Target, a lysophospholipase L1-like esterase from Eubacteriales (possibly one domain of it): MKIVAMGDSLTEGYPYTRKESWVTYLEQELGCEMLNKGINGNLTRDMARRFKRDVLAFNPTHATILGGTNDAYAGYPLESVSSNLLEMVTMCQERGIIPILGMPIPILVPEEEALLSQYRNWVNDFAQSNGLIKLDFYTPFQKRVEADGGLGLYADEVHPNITGYQFMGEIASQELKAFLK

Starting nanobody, numbered sequentially along the chain, as is the target: QVQLVESGGGSVQAGGSLRLSCAASGQTGEIYRMGWFRQAPGKEREGVAALYWKTGKTYYADSVKGRFTVSLDNAKNTVYLQMNSLKPEDTALYYCAAHLSREYKKERPYFADYWGQGTQVTVSA

Backbone model:
Amino acid sequence: MKIVAMGDSLTEGYPYTRKESWVTYLEQELGCEMLNKGINGNLTRDMARRFKRDVLAFNPTHATILGGTNDAYAGYPLESVSSNLLEMVTMCQERGIIPILGMPIPILVPEEEALLSQYRNWVNDFAQSNGLIKLDFYTPFQKRVEADGGLGLYADEVHPNITGYQFMGEIASQELKAFLK
Amino acid sequence: QVQLVESGGGSVQAGGSLRLSCAASGQTGEIYRMGWFRQAPGKEREGVAALYWKTGKTYYADSVKGRFTVSLDNAKNTVYLQMNSLKPEDTALYYCAAHLSREYKKERPYFADYWGQGTQVTVSA
């Protein structure tokens, strides 16, 4: 089993290195090869544009797709983001790669979070309607944000601290064990 | 652009109190959320308290809840951290950080926009 993790800074492990990313935690927990293809600052369109090079070329069994945080920051409409996500899912399906759709952690700034919530709702509904695997980082993180304003899990208003990345890794391990043998 | 200056640090015996200040200057009307963070030697920086500028809503880390209070003086553009019942474990360099309302600059990195230089708090047994 070989997994490519497509994403932005939240996959790359920013502000730390890839060693601190949830991808590294999940690789250790699953005991399978994972390739971290997160790039800081990527929009979903950037992810889609490099998907052949950074995902398909490695011929993985599964690909995680975690994006939209930078799109929300930049103010892109849902239709733009959902089109890019659909394109990546389609590329997976055409190659027999199982797509795993990520639901990002909260942004601690309400304007950007409101837009990200629209993207997240689309991901949830699309994955459910199409029998696709979801990776819900949002729900557990939102409970912590409601309790402590993100102080325990965030390094800034967007990015996890080290504990936050470990928590993402725990969430991913718990949610994906049933689907990834 | 915002500048943040912390003050009020110092040495105190366990059980004592200190009040930290974070004075903001520059484009302070853009401040959305203020946070207090601390870093002890050899440890990761951790969040201590946060305050939402417009709503006044506050949050506290479990380790300080009930002992620390964050507050805002809008007239002085200053956020305070009142620290009571101090413990040796509270010894750290304390920073304030400001998160600003965003202008749409699409290529701009998404971080806490501004940090102070820090003020040292030392709590002796």

Every structure here is computed, and every verdict on binding is a prediction drawn from scoring a modeled interface, with nothing measured.

## Variant 1

Q: What follows from methionine in place of Tyr59, in the binder's CDR2?

A: The variant is expected to be a weaker binder than the starting design, which is kept. A flexible side chain replaces an aromatic ring, but neither design can be placed reliably on the target, so contacts cannot explain the result.

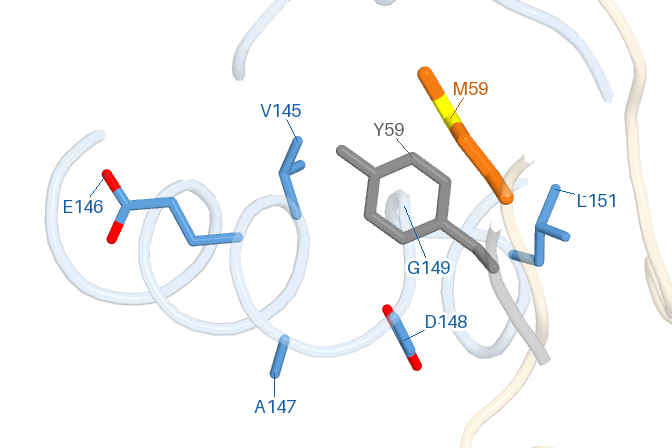
Methionine in place of Tyr59, with target residues Ala147, Asp148 and Gly149; in close-ups, old side chains are gray, new ones orange and target residues blue. These views use one predicted model apiece and draw its polar contacts as dashes; the text goes by what most predictions agree on, which may be fewer bonds.

## Variant 2

Q: How does the binder fare with lysine in place of Arg102 and glycine in place of Lys106, both in CDR3?

A: The pair is predicted to strengthen binding, and this becomes the best design so far. The binder now settles into a credible pose. Lys102 rests against the target's Tyr73 and hydrogen-bonds to its backbone, while Gly106 makes no lasting contact. Glycine may help the loop bend, but the two effects cannot be separated.

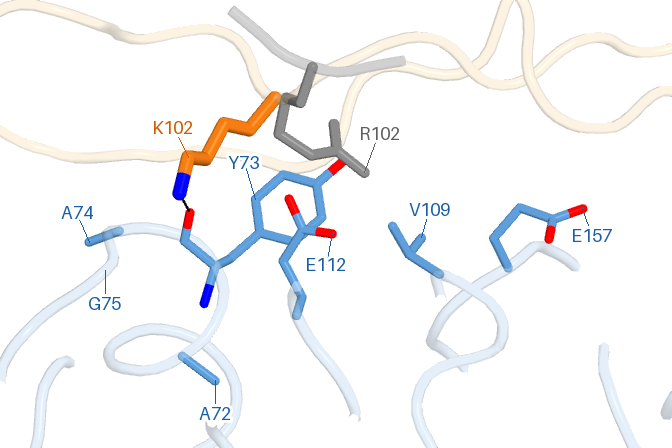
Lysine in place of Arg102, with target residues Ala72, Tyr73 and Ala74.

## Variant 3

Q: What does serine in place of His99 do in CDR3?

A: It is predicted to destabilize the complex greatly and is dropped. His99 lies against the target's Glu157, and with serine the pose becomes uncertain. In this version of the loop, the small side chain may leave a gap that its neighbors cannot make up for.

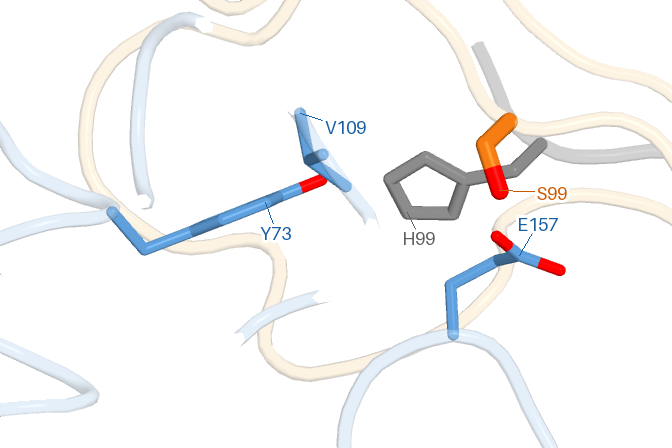
Serine in place of His99, with target residues Tyr73, Val109 and Glu157.

## Variant 4

Q: What comes of lysine in place of Arg108, tyrosine in place of Phe111 and glutamine in place of Asp113, all in CDR3?

A: The variant is inferior by the score and is set aside. In the best design so far, Arg108 forms a salt bridge with the target's Asp46, Phe111 packs against its Tyr73, Glu157 and Val158, and Asp113 sits against its like-charged Asp156. The variant has no dependable pose, and this result alone cannot single out a cause.

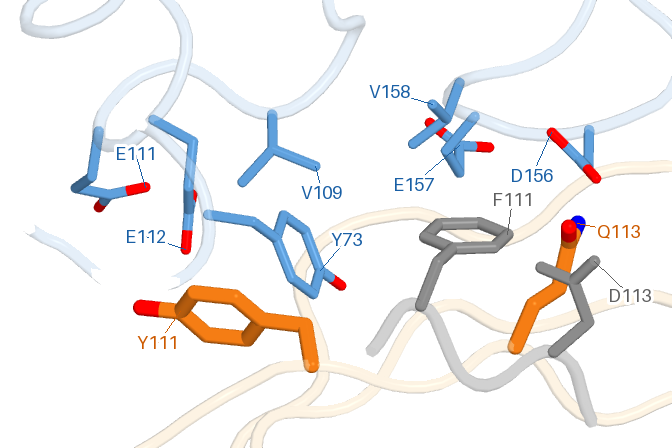
Tyrosine in place of Phe111 and glutamine in place of Asp113, laid onto the earlier pose, with target residues Tyr73, Asp156 and Val158.

## Variant 5

Q: And with just tyrosine in place of Phe111 and glutamine in place of Asp113?

A: Predicted binding is essentially unchanged, so the best design so far stands. Tyr111 keeps the packing on the target's Tyr73 and Val158 but not Glu157. Gln113 removes the charge clash, yet only grazes the target's Ala155 and Asp156.

Variant 4 differs only by Lys108, which implicates that substitution. Arginine's broad guanidinium group probably pairs with the target's Asp46 better than lysine's single amine does.

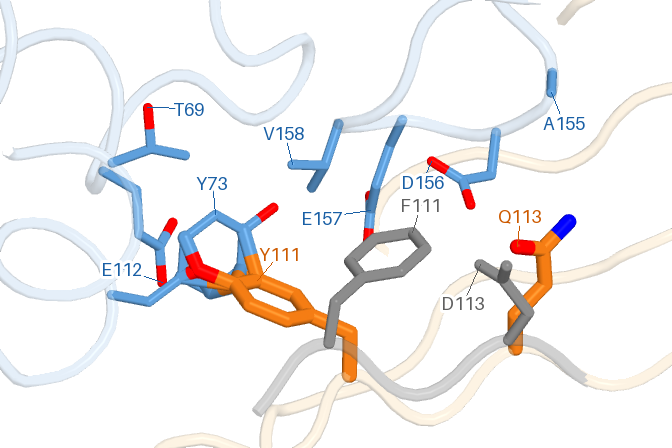
Tyrosine in place of Phe111 and glutamine in place of Asp113, with target residues Tyr73, Asp156 and Val158.

## Variant 6

Q: What is the effect of asparagine in place of Tyr110 and glutamine in place of Asp113, in CDR3?

A: The score puts the variant about level with the best design so far, which is retained. Neither side chain at binder position 110 holds a contact. Gln113 packs against the target's Asp156 without the repulsion, but Lys102 loses its hydrogen bond to the target's Tyr73 backbone. Gain and loss may cancel.

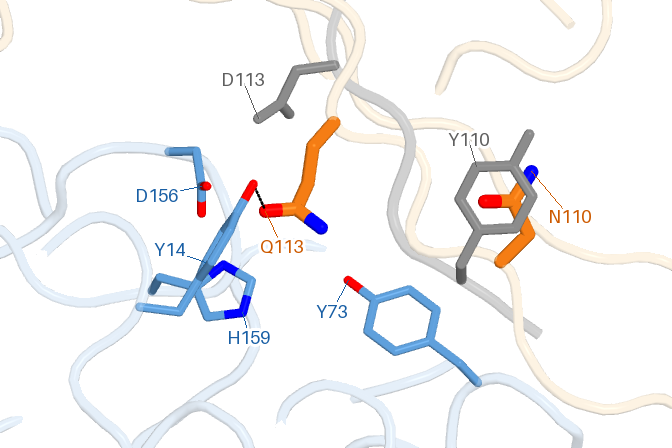
Asparagine in place of Tyr110 and glutamine in place of Asp113, with target residues Tyr73, Asp156 and His159.

## Variant 7

Q: What happens with lysine in place of Arg33 in CDR1 and glutamate in place of Pro109 in CDR3?

A: A much weaker binder is expected, and neither substitution is kept. Arg33 hydrogen-bonds to the target's Gly149 backbone, and both packs and forms a salt bridge with its Glu157. Pro109 lies on the target's Tyr73 and Ala74. The variant finds no reliable pose. Lysine may fail to span both partners, or glutamate may suit proline's nonpolar seat poorly.

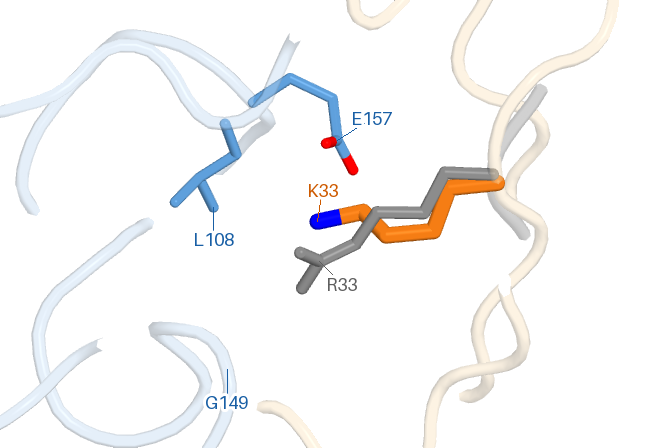
Lysine in place of Arg33, laid onto the earlier pose, with target residues Leu108, Gly149 and Glu157.

## Variant 8

Q: How do glutamate in place of Arg33 and methionine in place of Phe111 affect the complex?

A: They are predicted to destabilize it severely and are discarded. No trustworthy pose remains. Glutamate would bring a negative charge toward the target's Glu157, arginine's salt-bridge partner, while methionine gives up the ring that packs on the target's Tyr73 and Val158. Either could be responsible.

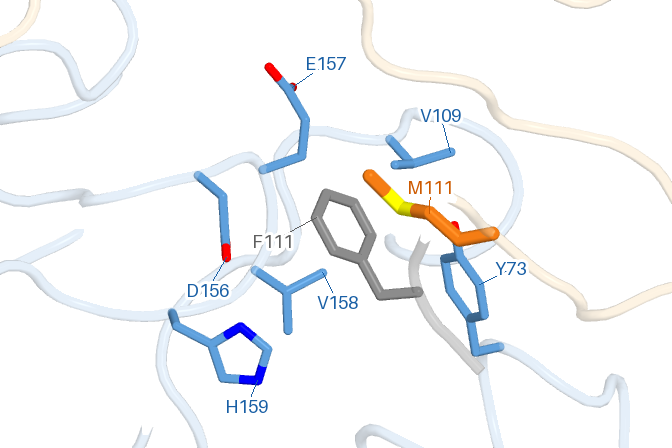
Methionine in place of Phe111, laid onto the earlier pose, with target residues Tyr73, Glu157 and Val158.

## Variant 9

Q: What about serine in place of Lys102 and leucine in place of Pro109, in CDR3?

A: This variant is far inferior by the score and goes no further. Both original residues touch the target's Tyr73, lysine also bonding to its backbone and proline also covering Ala74. Without them the pose is uncertain. Serine may be too short, and leucine, though nonpolar, cannot restrain the loop as proline does.

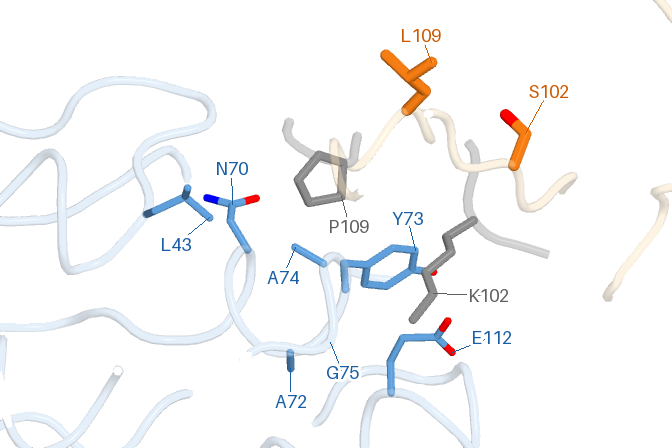
Serine in place of Lys102 and leucine in place of Pro109, with target residues Asn70, Tyr73 and Ala74.

## Variant 10

Q: What does threonine in place of Tyr59 do in CDR2?

A: It is predicted to weaken binding sharply, so tyrosine stays. The ring lies across the target's Asp148 and Gly149, whereas threonine yields no convincing pose. Together with the methionine result, this suggests that a broad, flat side chain suits that target loop, where glycine leaves the backbone accessible.

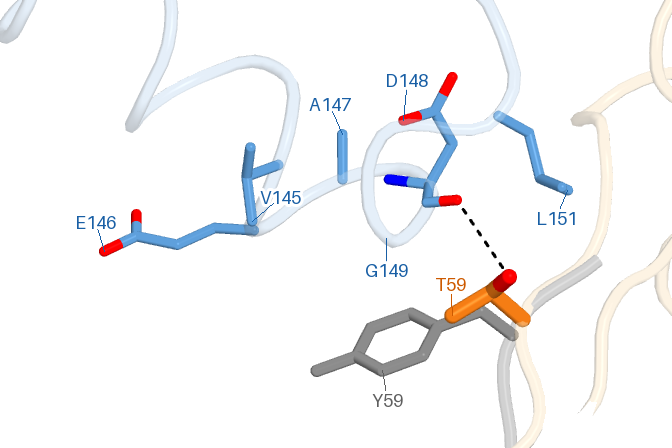
Threonine in place of Tyr59, with target residues Ala147, Asp148 and Gly149.

## Variant 11

Q: How does CDR3 respond to tyrosine in place of Phe111 and leucine in place of Asp113?

A: The variant is expected to be a weaker binder and is not adopted. With no settled pose, the earlier contacts with the target's Tyr73, Asp156, Glu157 and Val158 cannot be traced. Variant 5 differs only in having glutamine at position 113, so leucine is the likely cause. It removes the repulsion but offers no hydrogen bonds to an acidic surface.

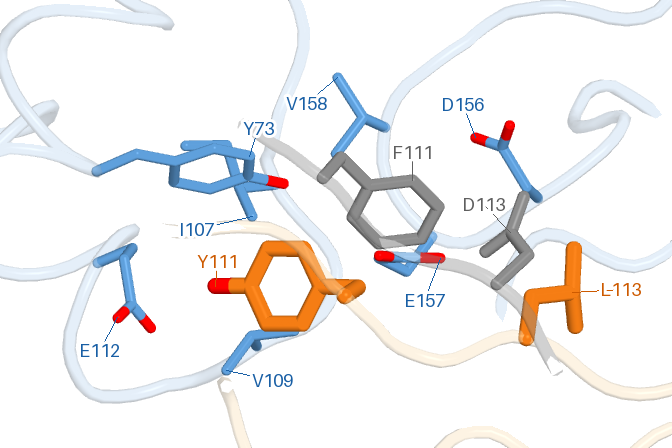
Tyrosine in place of Phe111 and leucine in place of Asp113, with target residues Tyr73, Asp156 and Glu157.

## Variant 12

Q: What results from alanine in place of Tyr32 in CDR1 and glutamine in place of Asp113 in CDR3?

A: The pair is predicted to strengthen binding greatly, giving a new best design so far. Tyr32 packed on the target's Val109, which alanine merely brushes. Position 113 trades its clash with the target's Asp156 for a hydrogen bond to Glu157. The binder's Tyr59 gains contact with the target's Ala147, while Lys102 loses its bond to Tyr73 and Pro109 leaves Ala74.

Gln113 brought no net gain in earlier combinations. Removing the bulky Tyr32 may let the binder reseat so that glutamine becomes useful, but alanine is not tested alone.

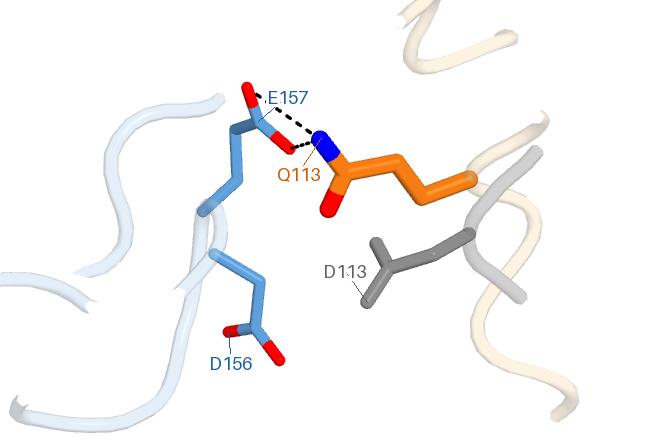
Glutamine in place of Asp113, with target residues Asp156 and Glu157.

## Variant 13

Q: What follows from phenylalanine in place of Tyr52, in CDR2?

A: A far weaker binder is expected, and Tyr52 is retained. Tyrosine packs on the target's Pro110 and hydrogen-bonds to its Leu108 backbone. Phenylalanine lacks only the hydroxyl, yet the pose becomes unreliable, suggesting that this bond is an important anchor.

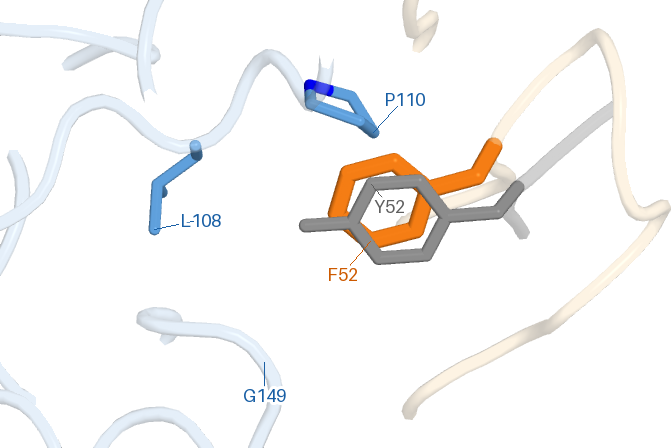
Phenylalanine in place of Tyr52, with target residues Leu108, Pro110 and Gly149.

## Variant 14

Q: What comes of serine in place of Tyr52 in CDR2 and tyrosine in place of Pro109 in CDR3?

A: Predicted binding weakens drastically, and both are dropped. The model gives no firm pose. Serine has a hydroxyl but probably cannot reach the target's Leu108 backbone or cover Pro110. Tyrosine may also crowd the spot where the binder's Pro109 now meets the target's Asn70, so the blame cannot be divided.

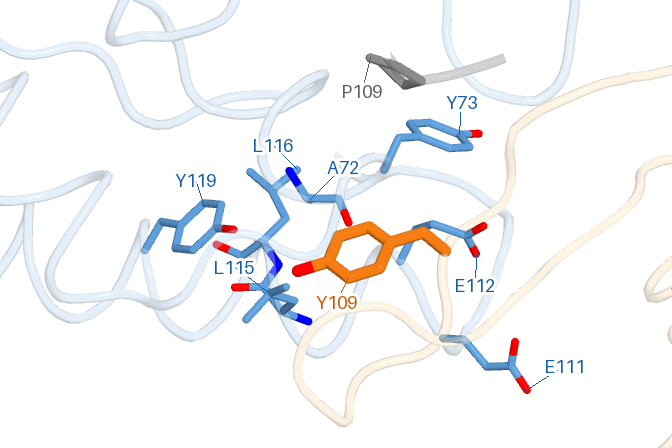
Tyrosine in place of Pro109, laid onto the earlier pose, with target residues Ala72, Tyr73 and Glu112.

## Variant 15

Q: What does alanine in place of Tyr110 do in CDR3?

A: It is superior by the score and joins the best design so far. Tyrosine had no consistent contact, and alanine only skims the target's Tyr73. The binder's Arg108, however, gains packing on the target's Leu43. The benefit is probably indirect, with less bulk letting the loop settle.

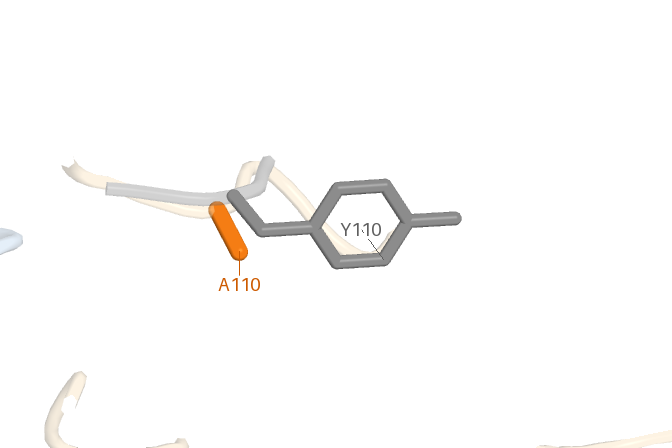
Alanine in place of Tyr110, with no target residue near enough to draw.

## Variant 16

Q: How does the binder fare with glutamate in place of Pro109 and tyrosine in place of Phe111, in CDR3?

A: The pair is predicted to destabilize the complex and is left behind. Proline packed on the target's Asn70 and Tyr73, while glutamate holds no contact. Tyr111 keeps the target's Tyr73 and Val158 and adds His159, and Gln113 gains packing on Glu157. These gains apparently fail to repay the loss of proline's contacts or rigidity.

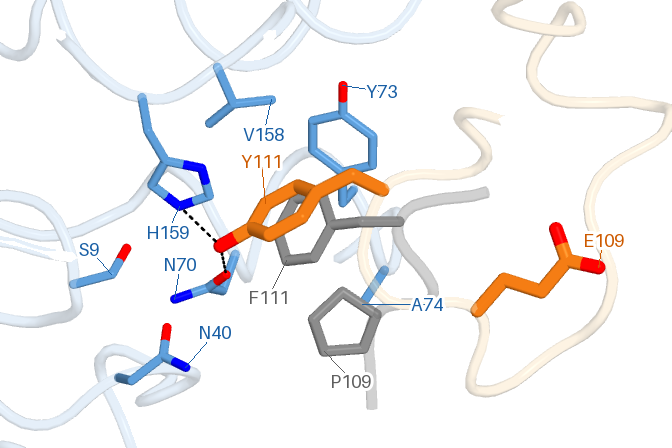
Glutamate in place of Pro109 and tyrosine in place of Phe111, with target residues Asn70, Tyr73 and His159.

## Variant 17

Q: What is the effect of serine in place of His99, tyrosine in place of Phe111 and arginine in place of Ala112, all in CDR3?

A: The variant is expected to be a stronger binder, and all three are kept. His99 hydrogen-bonded to the target's Tyr73 and packed on Tyr73, Val109 and Glu157; serine instead hydrogen-bonds to Glu157. Tyr111 stays on the target's Tyr73, leaves Val158 and gains a hydrogen bond to Asn70. Arg112 just reaches Glu157, where alanine had no stable contact.

Gln113 adds packing and a backbone hydrogen bond at the target's Glu157, while Arg33 loses its packing and salt bridge there and Pro109 comes off Tyr73. No single substitution can take the credit. Ser99 fared badly in variant 3, so its effect evidently depends on its surroundings.

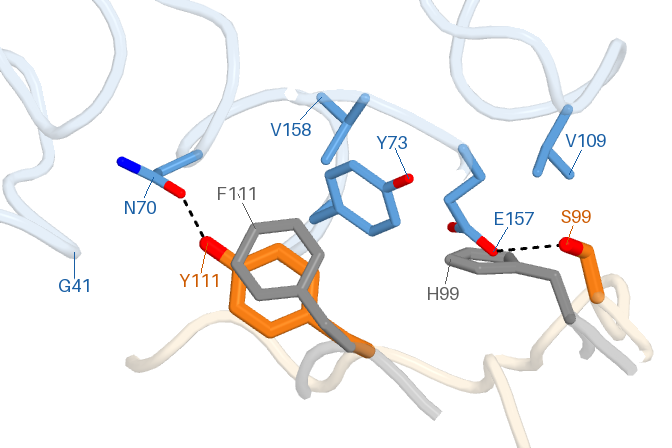
Serine in place of His99 and tyrosine in place of Phe111, with target residues Asn70, Tyr73 and Glu157.

## What the predictions favor

Variant 17 is the best overall, with a confidently modeled interface and far stronger predicted binding than the start. It carries Ala32, Ser99, Lys102, Gly106, Ala110, Tyr111, Arg112 and Gln113.

Final sequence: QVQLVESGGGSVQAGGSLRLSCAASGQTGEIARMGWFRQAPGKEREGVAALYWKTGKTYYADSVKGRFTVSLDNAKNTVYLQMNSLKPEDTALYYCAASLSKEYKGERPAYRQYWGQGTQVTVSA

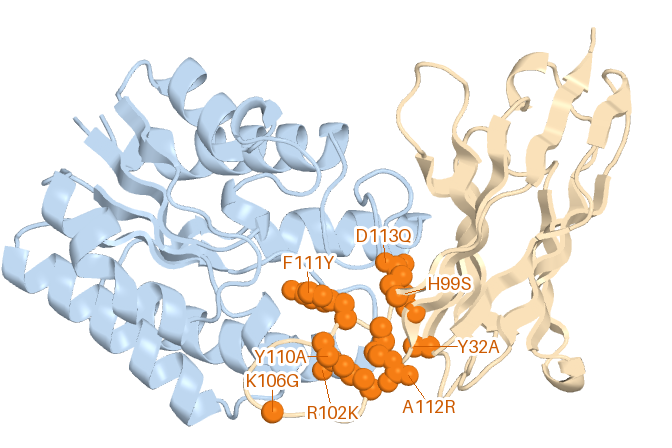
The final complex, with the target pale blue, the binder pale orange and side chains that differ from the start as orange spheres.

The predictions favor tyrosines in CDR2: Tyr52 to bond with the target's Leu108 backbone, and Tyr59 to cover its Ala147 to Gly149. In CDR3 they favor Arg108 facing the target's Asp46 and, less certainly, Pro109 against its Leu43 and Asn70, an aromatic ring at 111 on its Tyr73, and Lys102 reaching the Tyr73 backbone. Arg33, bonded to the target's Gly149 backbone, also seems worth keeping.

The target's acidic Asp156 and Glu157 appear to suit neutral hydrogen-bond donors such as Gln113 and, in the right context, Ser99. Alanine serves at binder positions 32 and 110. The binder's Glu44, Glu107 and Trp115 also make contacts but go untested.

The clearest things to avoid are removing the hydroxyl at binder position 52 or the ring at 59, lysine at 108 and leucine at 113. Replacing Arg33 or Pro109 also fares poorly every time, though always alongside another substitution.